Target, flavin prenyltransferase UbiX from Escherichia coli O157:H7: MKRLIVGISGASGAIYGVRLLQVLRDVTDIETHLVMSQAARQTLSLETDFSLREVQALADVTHDARDIAASISSGSFQTLGMVILPCSIKTLSGIVHSYTDGLLTRAADVVLKERRPLVLCVRETPLHLGHLRLMTQAAEIGAVIMPPVPAFYHRPQSLDDVINQTVNRVLDQFAITLPEDLFARWQGA

Starting nanobody, numbered sequentially along its chain: EVQLVESGGGLVQAGGSLRLFCAASGFAVEHRETAWLRQAPGKRREWVADIFNDGDTRYADSVKDRFTISRDNAKNTVSLQMNSLKPEDTAIYFCARLKKGSYSPENPERMEYDYWGQGTQVTVSS

This is the structural model for those sequences.
Amino acid sequence: MKRLIVGISGASGAIYGVRLLQVLRDVTDIETHLVMSQAARQTLSLETDFSLREVQALADVTHDARDIAASISSGSFQTLGMVILPCSIKTLSGIVHSYTDGLLTRAADVVLKERRPLVLCVRETPLHLGHLRLMTQAAEIGAVIMPPVPAFYHRPQSLDDVINQTVNRVLDQFAITLPEDLFARWQGA
Amino acid sequence: EVQLVESGGGLVQAGGSLRLFCAASGFAVEHRETAWLRQAPGKRREWVADIFNDGDTRYADSVKDRFTISRDNAKNTVSLQMNSLKPEDTAIYFCARLKKGSYSPENPERMEYDYWGQGTQVTVSS
Repeated sequence: MKRLIVGISGASGAIYGVRLLQVLRDVTDIETHLVMSQAARQTLSLETDFSLREVQALADVTHDARDIAASISSGSFQTLGMVILPCSIKTLSGIVHSYTDGLLTRAADVVLKERRPLVLCVRETPLHLGHLRLMTQAAEIGAVIMPPVPAFYHRPQSLDDVINQTVNRVLDQFAITLPEDLFARWQGA
Repeated sequence: EVQLVESGGGLVQAGGSLRLFCAASGFAVEHRETAWLRQAPGKRREWVADIFNDGDTRYADSVKDRFTISRDNAKNTVSLQMNSLKPEDTAIYFCARLKKGSYSPENPERMEYDYWGQGTQVTVSS
């Protein structure tokens, strides 16, 4: 059994987290563990037509962000790692400083101490120096900083194509293979 | 492996009460959504009630205020308390787990289920 922790925080881009969960529904050897921050619930409502319960029902296990005794708060609970998509500056700061006042940052802290992959899809623009320093510090402690910045070499024809490309690249960080790639990969010349 | 096993069915007089139990294995009842459905003779299976992973509950209009769905996380069971039973409540009652991504806030009758119990007969005599 392979487990992936999916965090959604309050930065713009809740649709990315929802799409990741939708795509993972069809990957039967991956058990998804969802944690949403309180701010993410508001962002979801502002940006999408998905209800909170619809998003929670996409995951195999939904954890209350206040439940610091959850399975994912323990290093002995084996996982592939964690992705936070999108990752707010608040969440990034909490991770960098091991300020684990909720399950989202606690799960990330556990993933780091166990040397499992932690992918932080930081969304903030523009960035000031303090933000850049936080990203640098996160990278120094082993996190992958992967802002959801689109690429266009696959010539997307829709917003869905742009979203899917980002989600597929996130899955690549965990070596998760879909039945079919969501975008064409460069194969070399 | 996911399994759901119903119990508590039987014969009861109109106006009486009965409590059904669903023992779950292979998943924690607080992590997924569980529903009770029923099928009367000659009729299609219909949704009766469900309980969401956060404990929130919903009921079909035909059973609202008479039936109560609840769960016991420690025993990993979901139950259905049925009060003020009517002959129209006579049916085979099924416990089922909601298929991932199938939750519908507005159309519960269209939800899909990936695992079902064997069913338990409830007969309400007039």

All structures and outcomes below were computed from modelled interfaces, not measured.

## Step 1: F52→W

Binder F52, in CDR2, lay against target R53 and Q56. Enlarging it to tryptophan was predicted to be severely damaging, and F52 stayed. No reliable complex emerged, so the bigger ring may not have fitted.

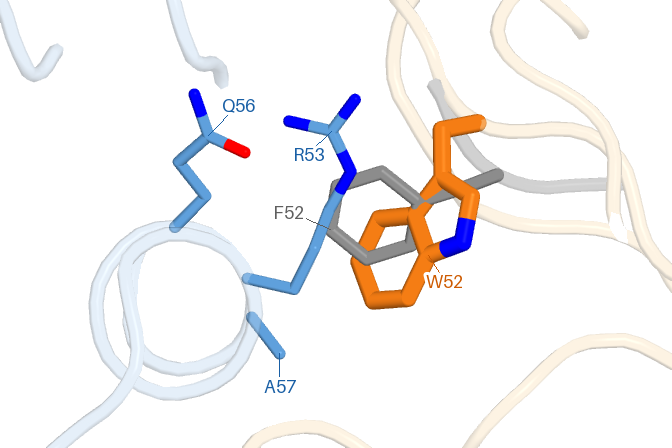
F52→W near target R53, Q56 and A57, with the old side chain gray, the new one orange and target residues blue. The close-ups each come from a single predicted structure, whose polar contacts are dashed; the discussion ignores those that don't recur across predictions.

## Step 2: N53→T

Binder N53, also in CDR2, only grazed target Q56 and T62. The threonine variant was slightly superior by the score and became the parent sequence. T53 made no lasting contact, but binder E33 now rested on target A57, suggesting an indirect effect.

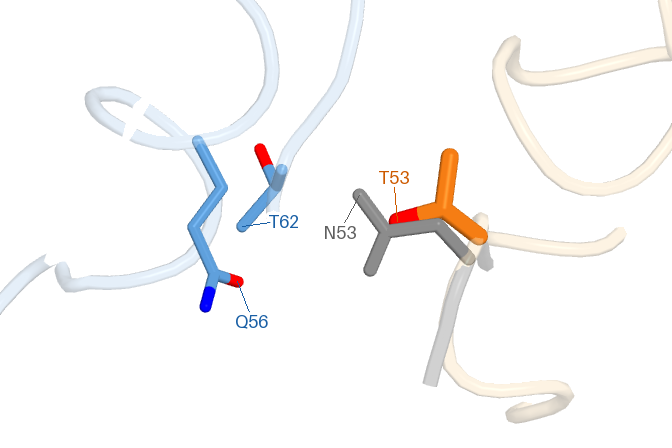
N53→T beside target Q56 and T62.

## Step 3: F52→Q, D54→W

Both CDR2 residues engaged target R53: F52 by packing, D54 through a salt bridge. The double mutant was a far poorer predicted binder and was dropped. It could not be placed confidently, perhaps because the arginine lost both partners at once.

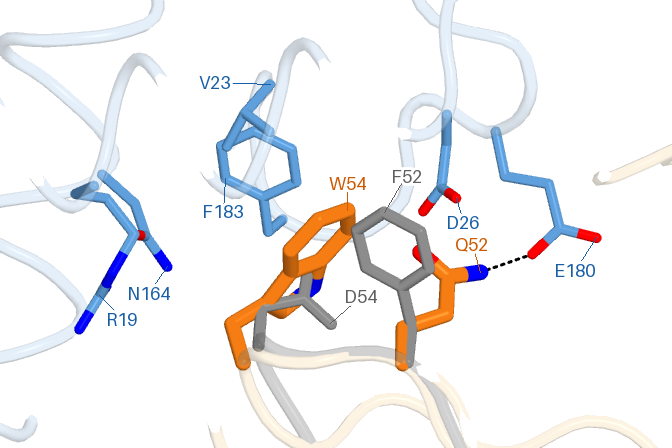
D54→W and F52→Q, with the old binder overlaid on the new pose, near target R19, V23 and D26.

## Step 4: H31→M, E33→V, D54→Q, K100→W

In CDR1, H31 touched target V61 and E33 touched target A57. Binder D54 paired with target R53, while K100 in CDR3 lay against target R25 and paired with D60. The set was predicted to be highly damaging and was discarded. No credible pose remained, plausibly because both salt bridges were removed, though no mutation was isolated.

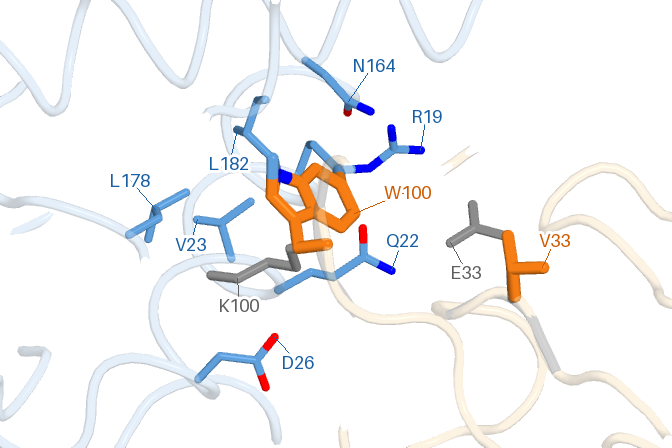
K100→W and E33→V, with the old binder overlaid on the new pose, near target R19, Q22 and D26.

## Step 5: G101→R, S102→I, Y103→T, P105→R

In CDR3, G101 shared a backbone hydrogen bond with target A57, and S102 had no steady partner. Binder Y103 covered target R53, E54 and A57, and binder P105 met E54. This variant was far inferior by the score, leaving the parent sequence unchanged. Its placement was uncertain; replacing glycine and proline may have reshaped the loop.

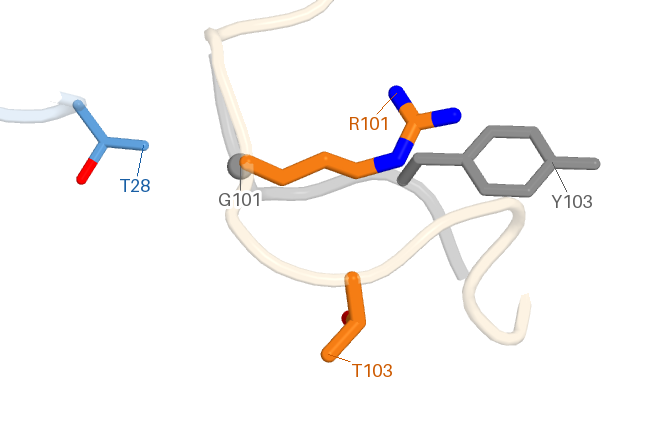
Y103→T and G101→R, with the old binder overlaid on the new pose, near target T28.

## Step 6: E33→I, F52→D, S104→N, E106→D

Binder E33 sat on target A57, and F52 on target R53 and Q56; the two CDR3 residues had no stable contacts. The combination was predicted to be advantageous and was carried forward.

Binder D52 and D50 now formed salt bridges with target R53, replacing those from binder D54 and D56. I33 only brushed target R53 and A57, while N104 and D106 stayed free. Target T62 gained a backbone hydrogen bond with binder H31 and packing from binder T53. The new acidic pair probably suited the positively charged arginine, although the credit belonged to the whole set.

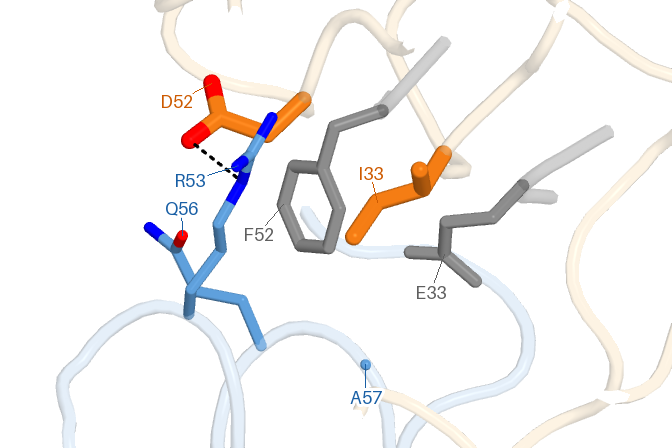
F52→D and E33→I beside target R53, Q56 and A57.

## Step 7: I33→E, T53→S, N104→S, P105→D

Binder I33 skimmed target R53 and A57, T53 lay on target T62, N104 was free, and P105 lay on target E54. The result was a poorer predicted binder and was not kept.

E33 formed a salt bridge with target R53, and S53 preserved the T62 contact, but binder K100 stopped packing against target R25. Binder D105 hydrogen-bonded to target S51 while bringing its negative charge near E54. That repulsion may have helped outweigh the new bonds.

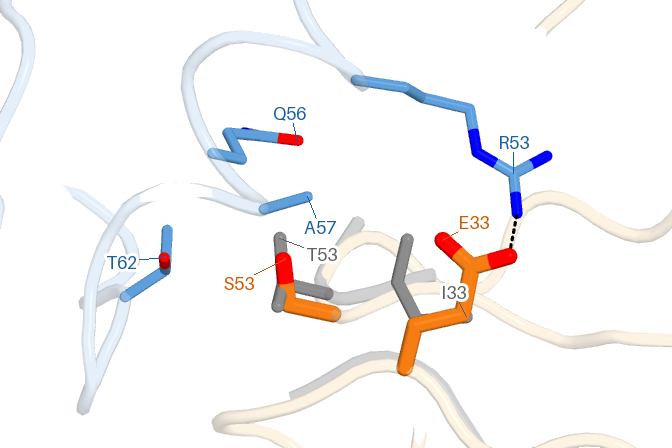
T53→S and I33→E with target R53, Q56, A57 and T62.

## Step 8: I33→E

Binder I33, in light contact with target R53 and A57, was now changed alone. Glutamate was predicted to be very damaging, so isoleucine stayed. No dependable pose was found. Since E33 had been accommodated alongside F52, it may now have crowded negative charge near binder D50 and D52. The contacts did not explain the milder loss in step 7.

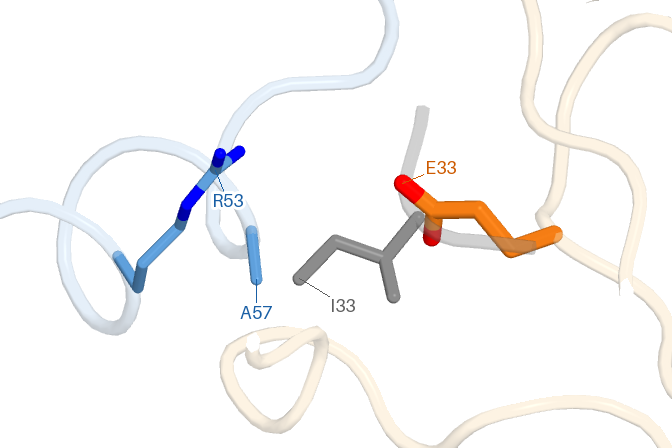
I33→E beside target R53 and A57.

## Step 9: Y103→T

Binder Y103 hydrogen-bonded to target R53 and leaned on both R53 and E54. Threonine gave a better predicted binder, which became the parent sequence.

T103 had no persistent contact, and binder R32 left target D60. However, binder I33 settled onto target R53, and D52 onto target Q56. Removing the rigid ring may have let these residues seat more closely, despite binder D54 approaching the like-charged target D64. The same mutation had appeared in step 5, where its companions or the earlier parent may have hidden its value.

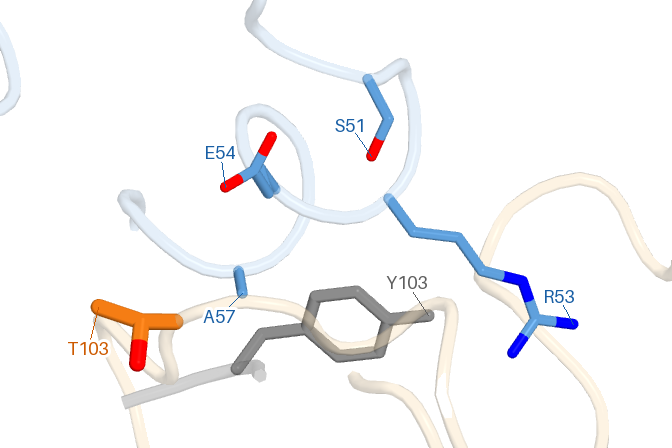
Y103→T with target S51, R53, E54 and A57.

## Step 10: L98→W, G101→D

In CDR3, L98 just reached target A57, whose backbone bonded to that of G101. The pair was much inferior by the score and was rejected.

W98 met target R53 and D101 met target R25, but the A57 bond vanished. So did the hydrogen bonds from binder H31 to target T62 and from binder D54 to target R66. Added bulk probably shifted the nanobody, and a new backbone bond between binder K100 and target L58 did not compensate.

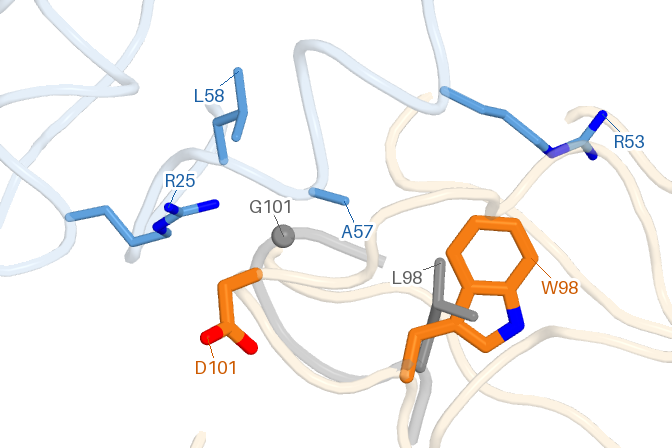
G101→D and L98→W with target R25, R53, A57 and L58.

## Step 11: E30→Q, T34→V

In CDR1, E30 made marginal contact with target T62, and T34 had no regular partner. Together the mutations were predicted to be slightly advantageous, and both were retained. The contacts were unchanged and did not explain the gain.

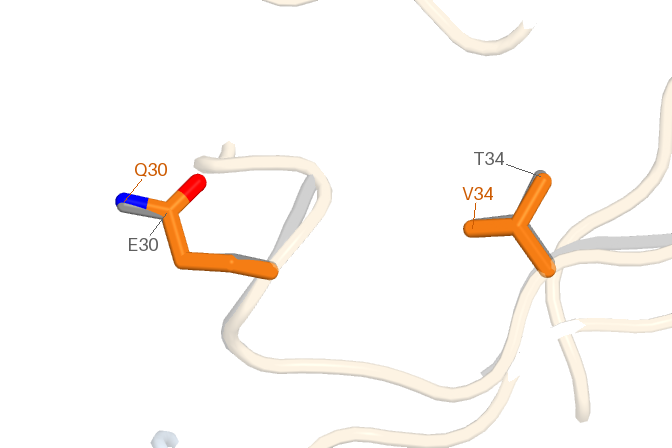
E30→Q and T34→V, with no target residue near enough to draw.

## Step 12: T103→K

Binder T103 had no steady hold on the target. Lysine was predicted to be tolerated, without clear benefit, so threonine remained. K103 only brushed target E54, and binder H31 lost its packing against target H63. The flexible side chain apparently formed no useful charge pair.

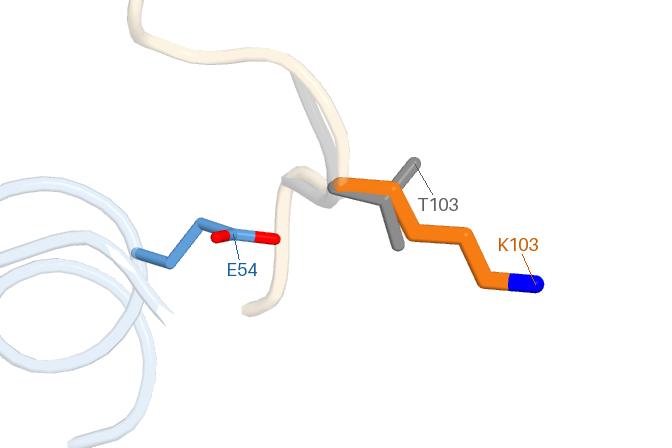
T103→K beside target E54.

## Step 13: H31→L, I33→H, D52→T, G101→M

Binder H31 lay along the target strand from V61 to H63, I33 and D52 held target R53, and G101 bonded to target A57. The variant was a much poorer predicted binder and was set aside. It lacked a convincing pose, probably because several anchors changed together.

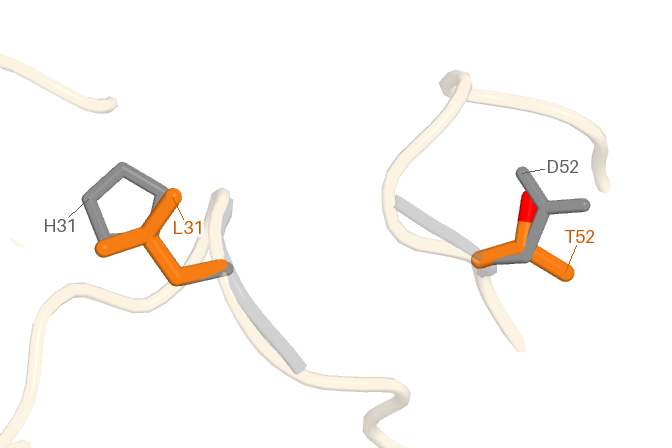
H31→L and D52→T, with the old binder overlaid on the new pose and no target residue near enough to draw.

## Step 14: R58→K

Binder R58, in CDR2, pressed against the like-charged target R53. Lysine was about level by the score, and the parent sequence stood. K58 kept both the packing and the charge, which likely explained the tie.

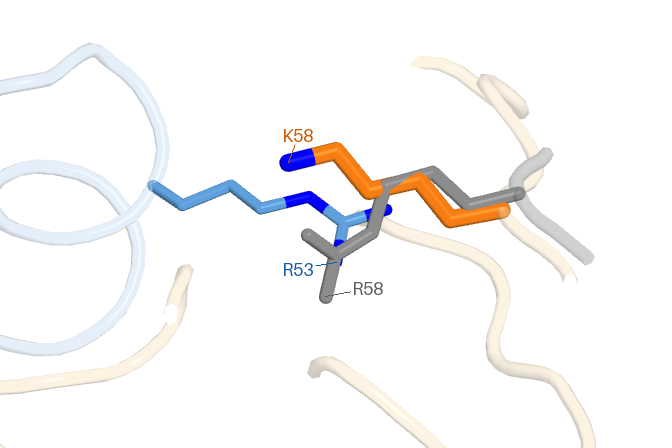
R58→K beside target R53.

## The resulting design and what UbiX favors

The best design came from step 11 and was a far better predicted binder than the start. It carried E30→Q, E33→I, T34→V, F52→D, N53→T, Y103→T, S104→N and E106→D.

Final sequence: EVQLVESGGGLVQAGGSLRLFCAASGFAVQHRIVAWLRQAPGKRREWVADIDTDGDTRYADSVKDRFTISRDNAKNTVSLQMNSLKPEDTAIYFCARLKKGSTNPDNPERMEYDYWGQGTQVTVSS

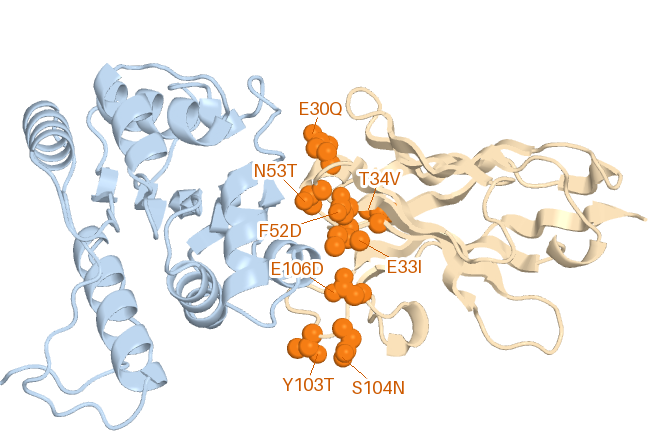
The whole final complex, with the target pale blue, the binder pale orange and side chains that differ from the start as orange spheres.

The predictions favored surrounding target R53 with acidic binder D50 and D52 and nonpolar I33. In the confidently modelled final interface, binder D54 and D56 paired with target R41, and K100 with target D60. Backbone hydrogen bonds tied binder H31 to target T62 and G101 to target A57, while binder T53 linked target Q56 and T62. At binder position 103, threonine was preferred to tyrosine despite touching less.

The predictions argued against tryptophan at binder position 52, and against glutamate at 33 alongside D52. They also favored keeping H31, K100, G101 and P105, although these were only ever replaced together with other residues.